Q: The target is a DUF3293 domain-containing protein from a Planctomycetota bacterium.

Target sequence: MDFHDSSGAAERELLKKAFCATRYEAFGLGYELSLRVDQPHPELDALLLKTSRTDWAFLTAWNPRSIPTDAQQNSKANKELETKLGELRDEEGRPLLILPGRGVGPDPNWPPEESFLVLGISNAQAATLCEHFNQWARLAGTRGASADLVWSRPPDQQPH

Starting minibinder sequence: MSKKKLKKAQKKLYKYVKILKKNGGKPDTSKLPDLDMTEEELEELAKENPNLAVLYVALRQFR

This is the structural model for those sequences.
């Protein structure tokens, strides 16, 4: 999808609707979490406090550019994402905390997108991964604030 | 009127999702769904199936 043509503003508005209608679920460390764009998340805030983490992002390599892709290719891309996340460290030199998750749209016939909720990841680290895996946007935030929809830079404005 | 037409559009789009998945996310322009939706119909689709609405607009750019 190209944001630079005459219909690009309408396409971005449709993407925003899709992201805003998505429930972002994550599981682990004794928590079952459910996040939405622009909503508070008291259970995630408690987990962030308990683990001494502040920043977080919800990341996926599933269905690049929102184009449905086969499960084998998606799973391979997500394994690559998980490997890259395992190589990163937070500001205090600790490994990131990586929880399995999924993005679930309102249409039950649209398959959930396998994802990761990542605690301790910086905005710069998350942005680089989203751009590498051709994702339009991510859900991200800081302990105590509502979840934000954060857009990736358009391809013509990215480094390289 | 629009409920039945909307369901037909959803069916056609989900059939094409299967084609995209088999092609690794590459569109097959010979098998594009035969859909013409007004902007009002697209808005109705987006309310129930926002991901399908995104797909429709992306496919509309092909002939």
């Amino acid at each position: 999808m190209d944001f630079h043509d005459s219909s690009g503003a309408a396409e971005r508005e449709l993407l925003k609707k899709a992201f805003c209608a998505t429930r972002y679920e994550a599981f682990g460390l004794g928590y079952e979490l459910s996040l939405r764009v622009d909503q508070p998340h008291p259970e995630l805030d408690a987990l962030l406090l308990k683990t001494s983490r502040t920043d977080w992002a919800f990341l996926t390599a599933w269905n690049p550019r929102s184009i449905p892709t086969d499960a084998q290719q998606n799973s391979k891309a997500n394994k690559e994402l998980e490997t890259k996340l395992g190589e990163l460290r937070d500001e205090e030199g600790r490994p990131l905390l990586i929880l399995p998750g999924r993005g679930v749209g309102p249409d039950p016939n649209w398959p959930p997108e396998e994802s990761f909720l990542v605690l301790g990841i910086s905005n710069a680290q998350a942005a680089t991964l989203c751009e590498h895996f051709n994702q339009w946007a991510r859900l991200a935030g800081t302990r105590g604030a509502s979840a934000d929809l954060v857009w990736s830079r358009p391809p013509d404005q990215q480094p390289h | 009127m629009s409920k039945k037409k909307l369901k037909k559009a959803q069916k056609k789009l989900y059939k094409y999702v299967k084609i995209l998945k088999k092609n690794g996310g590459k569109p097959d322009t010979s098998k594009l769904p035969d859909l013409d939706m007004t902007e009002e119909e697209l808005e109705e689709l987006a309310k129930e199936n926002p991901n399908l609405a995104v797909l429709y607009v992306a496919l509309r750019q092909f002939r």

A: The structures and outcomes that follow are all computed predictions, and none is verified by measurement.

Q: How would you describe the impact on binding of the binder substitutions Lys21 to Gln and Thr38 to Ser?

A: Strongly positive, the predictions say. Gln21, in the first helix, lies against the target's Pro68, Thr69 and Asp70 as lysine did, while loop position 38 makes no lasting contact either way. Elsewhere, the binder's Leu20 gains the target's Phe3, and its Pro27 gains Asp2 and Phe3. That added surface may explain the improvement, though neither substitution can be credited alone. Both carry forward into the parent, the best design so far.

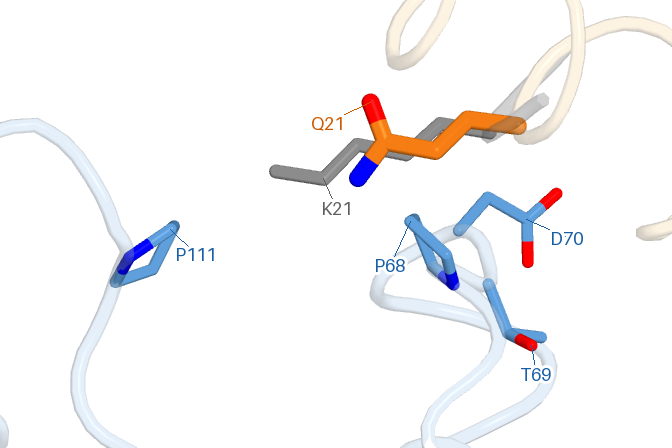
Lys21 to Gln beside the target's Pro68, Thr69, Asp70 and Pro111, with the old side chain gray, the new one orange and target residues blue. Dashes in these pictures mark polar contacts in a single prediction; the text counts only contacts that most of the models share.

Q: Tighter or looser binding after Leu20 to Ala?

A: Much looser, by prediction. In the parent, this first-helix leucine rests against the target's Phe3 and Pro68; with alanine, no reliable binding arrangement emerges. A methyl group is probably too short to bridge those nonpolar rings.

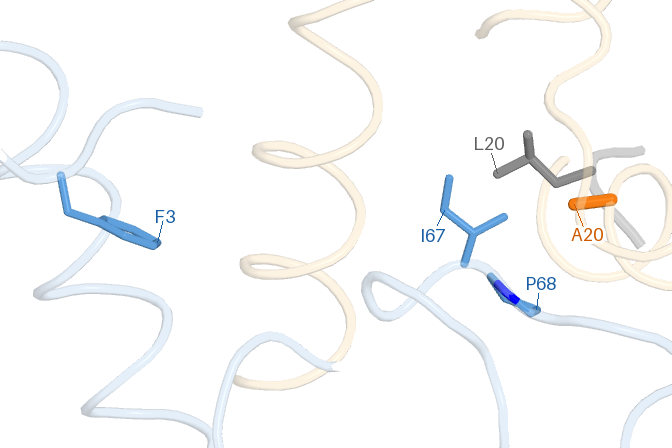
Leu20 to Ala, with the target's Phe3, Ile67 and Pro68.

Q: Would Leu42 to Pro with Leu52 to Phe leave the binder binding any differently from the parent?

A: Yes, far more weakly in the model. Position 42, in the second helix, loses the target's Leu14. Position 52, in the third, gives up the target's Trp110 and only grazes Asp107. The binder shifts, making new contacts but pulling Leu20 off the target's Phe3. Proline may disrupt its helix, or phenylalanine may fit poorly.

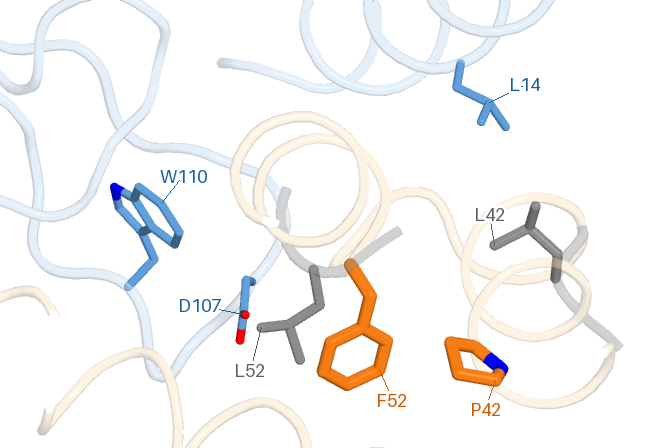
Leu42 to Pro and Leu52 to Phe, with the target's Leu14, Asp107 and Trp110.

Q: Would the Leu20 to Ile variant bind weaker than the parent, or stronger?

A: Much weaker, the model suggests, and it cannot be placed with confidence. Isoleucine matches leucine in size and greasiness but branches closer to the backbone, so the fit against the target's Phe3 and Pro68 seems to depend on shape.

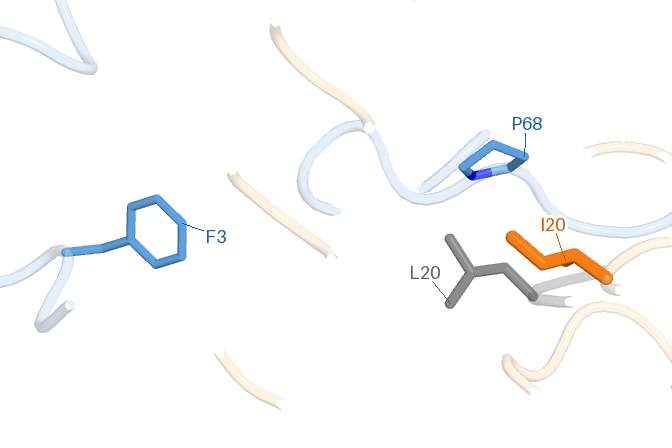
Leu20 to Ile, with the target's Phe3 and Pro68.

Q: What impact does Leu20 to Arg have?

A: A very negative one is predicted, again without a dependable placement. Arginine is long and charged, which probably suits the nonpolar patch of the target's Phe3 and Pro68 far less than leucine does.

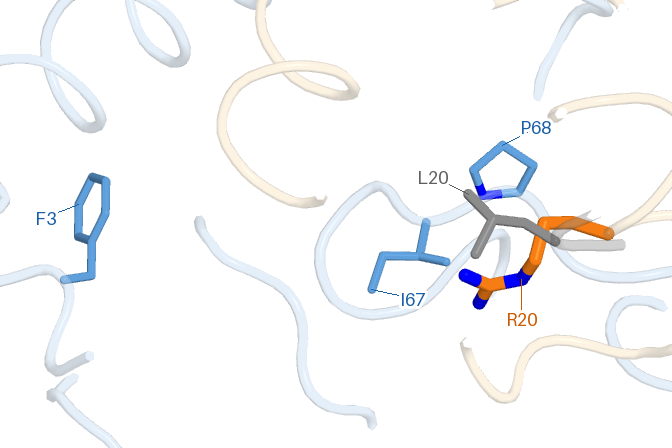
Leu20 to Arg, with the target's Phe3, Ile67 and Pro68.

Q: Tighter or looser after Pro27 to Lys?

A: Looser, in the predictions. This loop proline lies against the target's Met1, Asp2 and Phe3, whereas lysine holds no steady contact, even with the acidic Asp2 available. The binder's Leu20 and Ala58 also lose Phe3, and its Gln21 loses Asp70. The rigid ring may help hold the target's N-terminus against the binder.

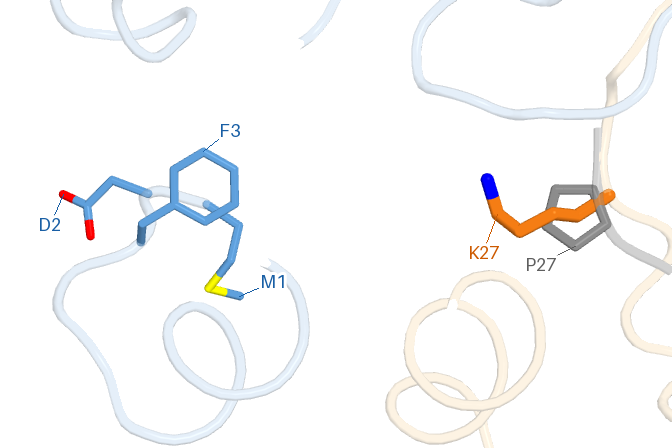
Pro27 to Lys, with the target's Met1, Asp2 and Phe3.

Q: Would Gln21 to His with Asn51 to Asp change the binding?

A: Yes, it is expected to be far weaker. In the parent, Gln21 meets the target's Pro68, Thr69 and Asp70, and Asn51, in the third helix, meets Trp110. The variant has no trustworthy modelled complex, so contacts cannot tell us whether the new ring or the new charge is responsible.

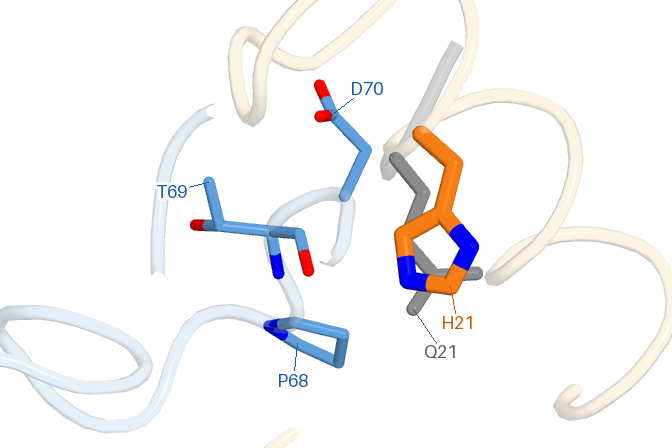
Gln21 to His, with the target's Pro68, Thr69 and Asp70.

Q: Would Leu20 to Phe with Glu48 to Tyr bind weaker than the parent, or stronger?

A: Much weaker, as computed, with no clear placement. Glu48, in the second helix, only brushes the target's Pro106 and Asp107 in the parent. Leu20's sensitivity makes it the likelier cause, but this pair cannot establish that.

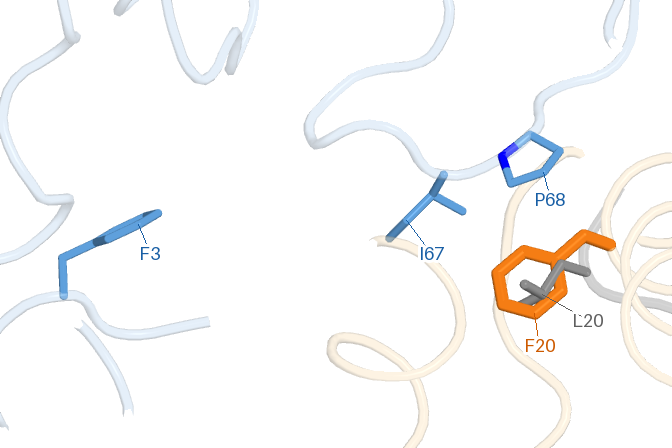
Leu20 to Phe, with the target's Phe3, Ile67 and Pro68.

Q: How would you describe the impact of Val17 to Ile with Val54 to Leu?

A: Strongly negative, going by the model, which finds no convincing complex. Val17, in the first helix, normally touches the target's Pro68, and Val54, in the third, sits against Leu14 and Leu15. Each replacement adds just one carbon, so at least one site may have little room to spare.

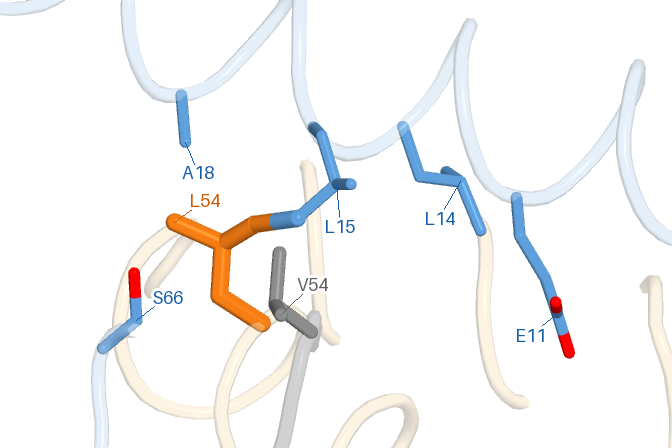
Val54 to Leu, with the target's Glu11, Leu14, Leu15, Ala18 and Ser66.

Q: Tighter or looser after Ala53 to Asp?

A: Far looser is the prediction. Ala53, in the third helix, touches the target's Leu14; with aspartate, the binder finds no reliable position. Pressing a larger, charged group against leucine is probably costly.

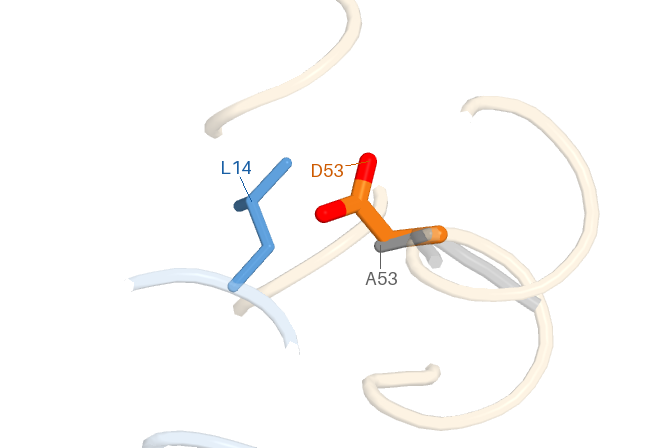
Ala53 to Asp, with the target's Leu14.

Q: Would Val17 to Tyr with Leu20 to Trp bind any differently?

A: Yes, much more weakly, according to the model. Tyr17 keeps the target's Pro68 and adds Trp110, while Trp20 keeps Pro68 but trades Phe3 for Ile67. The binder's Gly25 gains a backbone hydrogen bond to Pro68, and its Arg60 a salt bridge to Glu11. However, its Tyr14 stops packing against Trp110, and its Gln21 leaves Pro68 and Thr69. The large rings seem to displace better contacts than they create.

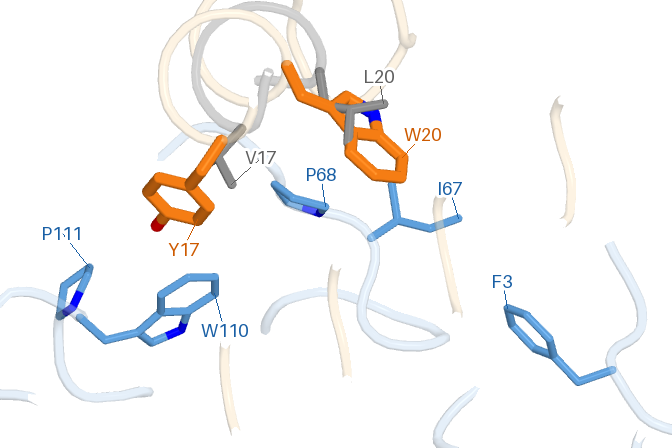
Val17 to Tyr and Leu20 to Trp, with the target's Phe3, Ile67, Pro68 and Trp110.

Q: Would the Ala58 to Met variant bind weaker or stronger?

A: Stronger, the predictions indicate. This third-helix position touches the target's Phe3 both before and after. Methionine's longer, flexible, nonpolar side chain probably covers the ring more fully. Met58 joins the parent.

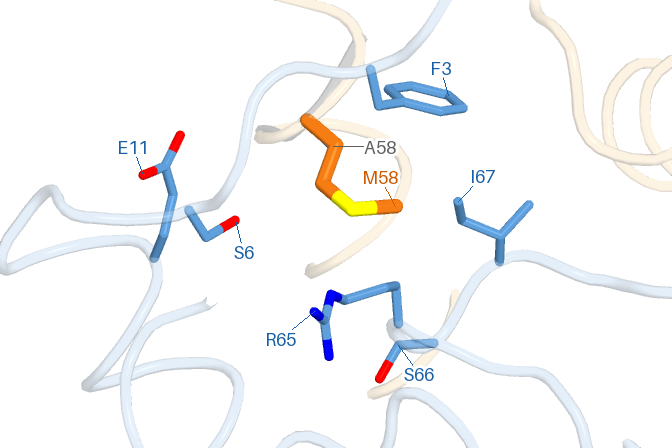
Ala58 to Met, with target residues including Phe3, Ser66 and Ile67.

Q: What is the impact of Asn51 to Gly with Ala53 to Thr?

A: Very negative, as modelled. Gly51 hardly reaches the target's Trp110, while Thr53 keeps Leu14 and adds Ala18. The binder moves toward the target's Lys17, its Leu20 swaps Phe3 for Ile67, and its Gln21 loses Pro68 and Thr69. Glycine may loosen the helix, or threonine may crowd a spot sized for alanine.

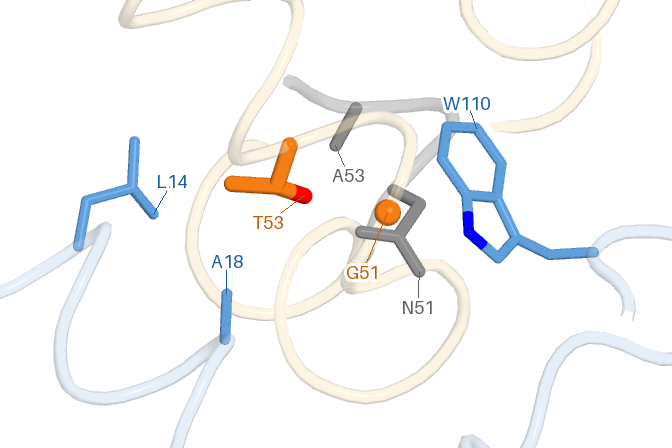
Asn51 to Gly and Ala53 to Thr, with the target's Leu14, Ala18 and Trp110.

Q: Tighter or looser after Leu20 to Phe on its own?

A: Much looser, the model predicts. Phe20 keeps the target's Pro68 but meets Ile67 instead of Phe3, and the binder's Pro27 loses Met1, Asp2 and Phe3. Like the other replacements here, phenylalanine seems unable to reproduce leucine's fit between Phe3 and Pro68.

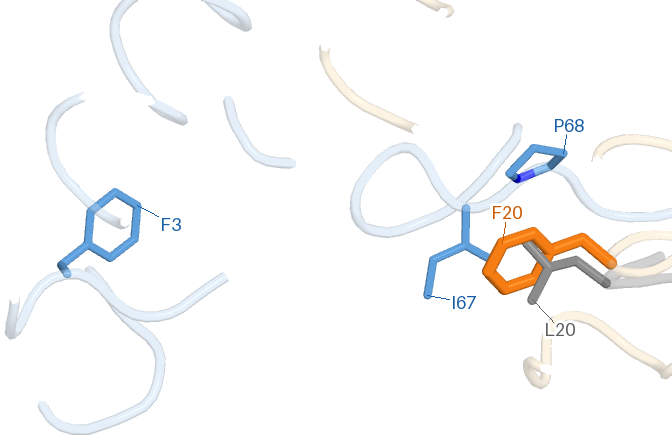
Leu20 to Phe, with the target's Phe3, Ile67 and Pro68.

Q: Would Asn51 to Gln with Phe62 to Lys bind any differently from the parent?

A: Yes, far more weakly by prediction. Gln51 still touches the target's Trp110, but Lys62, late in the third helix, loses phenylalanine's contacts with Met1 and Phe3. The binder shifts and gains hydrogen bonds to the target's Asp70 and Glu11, yet its Leu20 loses Phe3 and its Pro27 loses Met1. Removing nonpolar cover from the target's N-terminus is a plausible cause, though Gln51 may contribute.

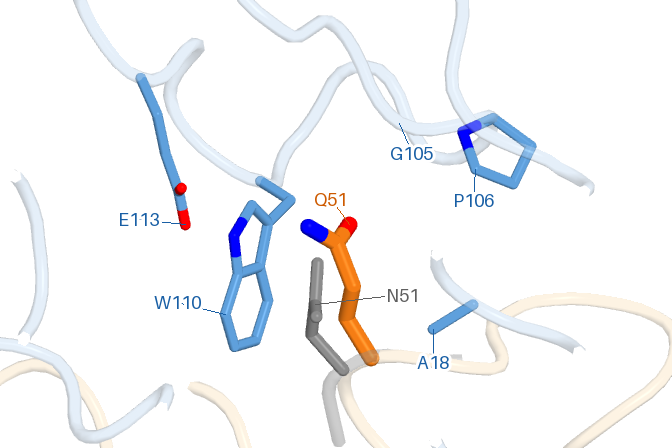
Asn51 to Gln, with target residues including Ala18, Pro106 and Trp110.

Q: Weaker or stronger for the Gln21 to Trp variant?

A: Much weaker, as computed. Tryptophan keeps the target's Pro68, Thr69 and Asp70 and adds Pro111, but lacks glutamine's hydrogen bond to the Thr69 backbone. The binder's Leu20 also loses Phe3, and its Pro27 loses Met1 and Asp2. A slim, neutral amide seems to suit this loop better than a bulky ring.

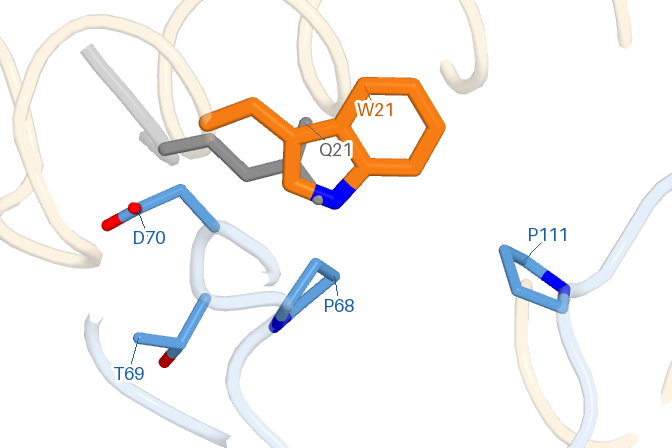
Gln21 to Trp, with the target's Pro68, Thr69, Asp70 and Pro111.

Q: How would you describe the impact of Asn51 to Asp with Val54 to Arg?

A: Strongly negative, in the model. Asp51 stays against the target's Trp110. Arg54 keeps Leu14 and Leu15, adding a salt bridge to Glu11 and a hydrogen bond to the Ser66 backbone. But the binder shifts: its Tyr14 loses both packing and a hydrogen bond with Trp110, and its Leu20 loses Phe3. The new polar bonds apparently cannot repay that, though the two substitutions are not separated.

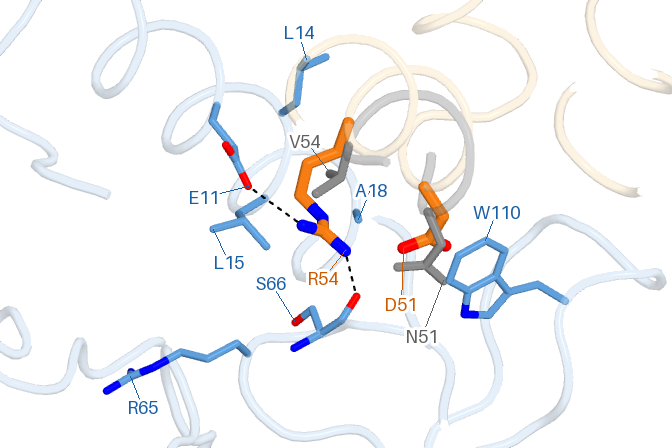
Asn51 to Asp and Val54 to Arg, with target residues including Glu11, Leu14, Leu15, Ser66 and Trp110.

Q: Tighter or looser after Met37 to Ile with Asn49 to Ser?

A: Tighter, the predictions say. Loop position 37 has no lasting target contact with either residue. Ser49, in the loop before the third helix, keeps asparagine's hydrogen bond to the target's Asp107 and now also packs against it. The shorter side chain may allow a closer approach, but Ile37 could be helping the binder's own fold. Both are kept.

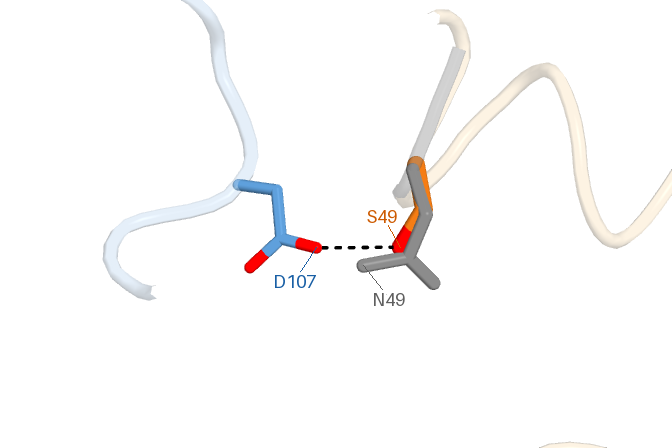
Asn49 to Ser, with the target's Asp107.

Q: Which design comes out best overall?

A: The one combining Gln21, Ile37, Ser38, Ser49 and Met58. It is predicted to bind far better than the start, with a confidently modelled interface.

Final sequence: MSKKKLKKAQKKLYKYVKILQKNGGKPDTSKLPDLDISEEELEELAKESPNLAVLYVMLRQFR

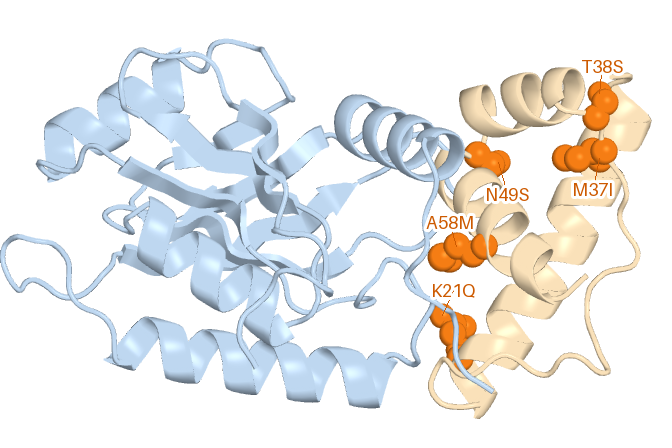
The whole final complex, with the target pale blue, the binder pale orange and side chains that differ from the start as orange spheres.

Q: What does this target want from a binder?

A: The predictions favor nonpolar cover around the target's Met1 and Phe3. The binder's Leu20, Pro27, Met58, Leu59, Gln61 and Phe62 all meet Phe3, and its Lys26 forms a salt bridge with Asp2 alongside. Position 20 prefers leucine to every alternative tried, proline beats lysine at 27, and methionine beats alanine at 58.

Along the target's loop from Pro68 to Asp70, they favor the binder's compact Val17 and neutral Gln21. Against the target's helix bearing Leu14 and Leu15, the favored binder residues are small and nonpolar: Ala53, Val54 and Val57, with Pro50 nearby. At the target's Asp107 and Trp110, the best design uses hydrogen bonds from Tyr14 and Ser49 and packing from Tyr14, Asn51 and Leu52. The preferences at 17, 51, 52, 54 and 62 are less certain, since those positions only change in pairs.

The predictions disfavor large rings at 20 and 21, charge at 20, 27 and 53, and new polar bonds that come at the cost of the hold on the target's Phe3 or Trp110.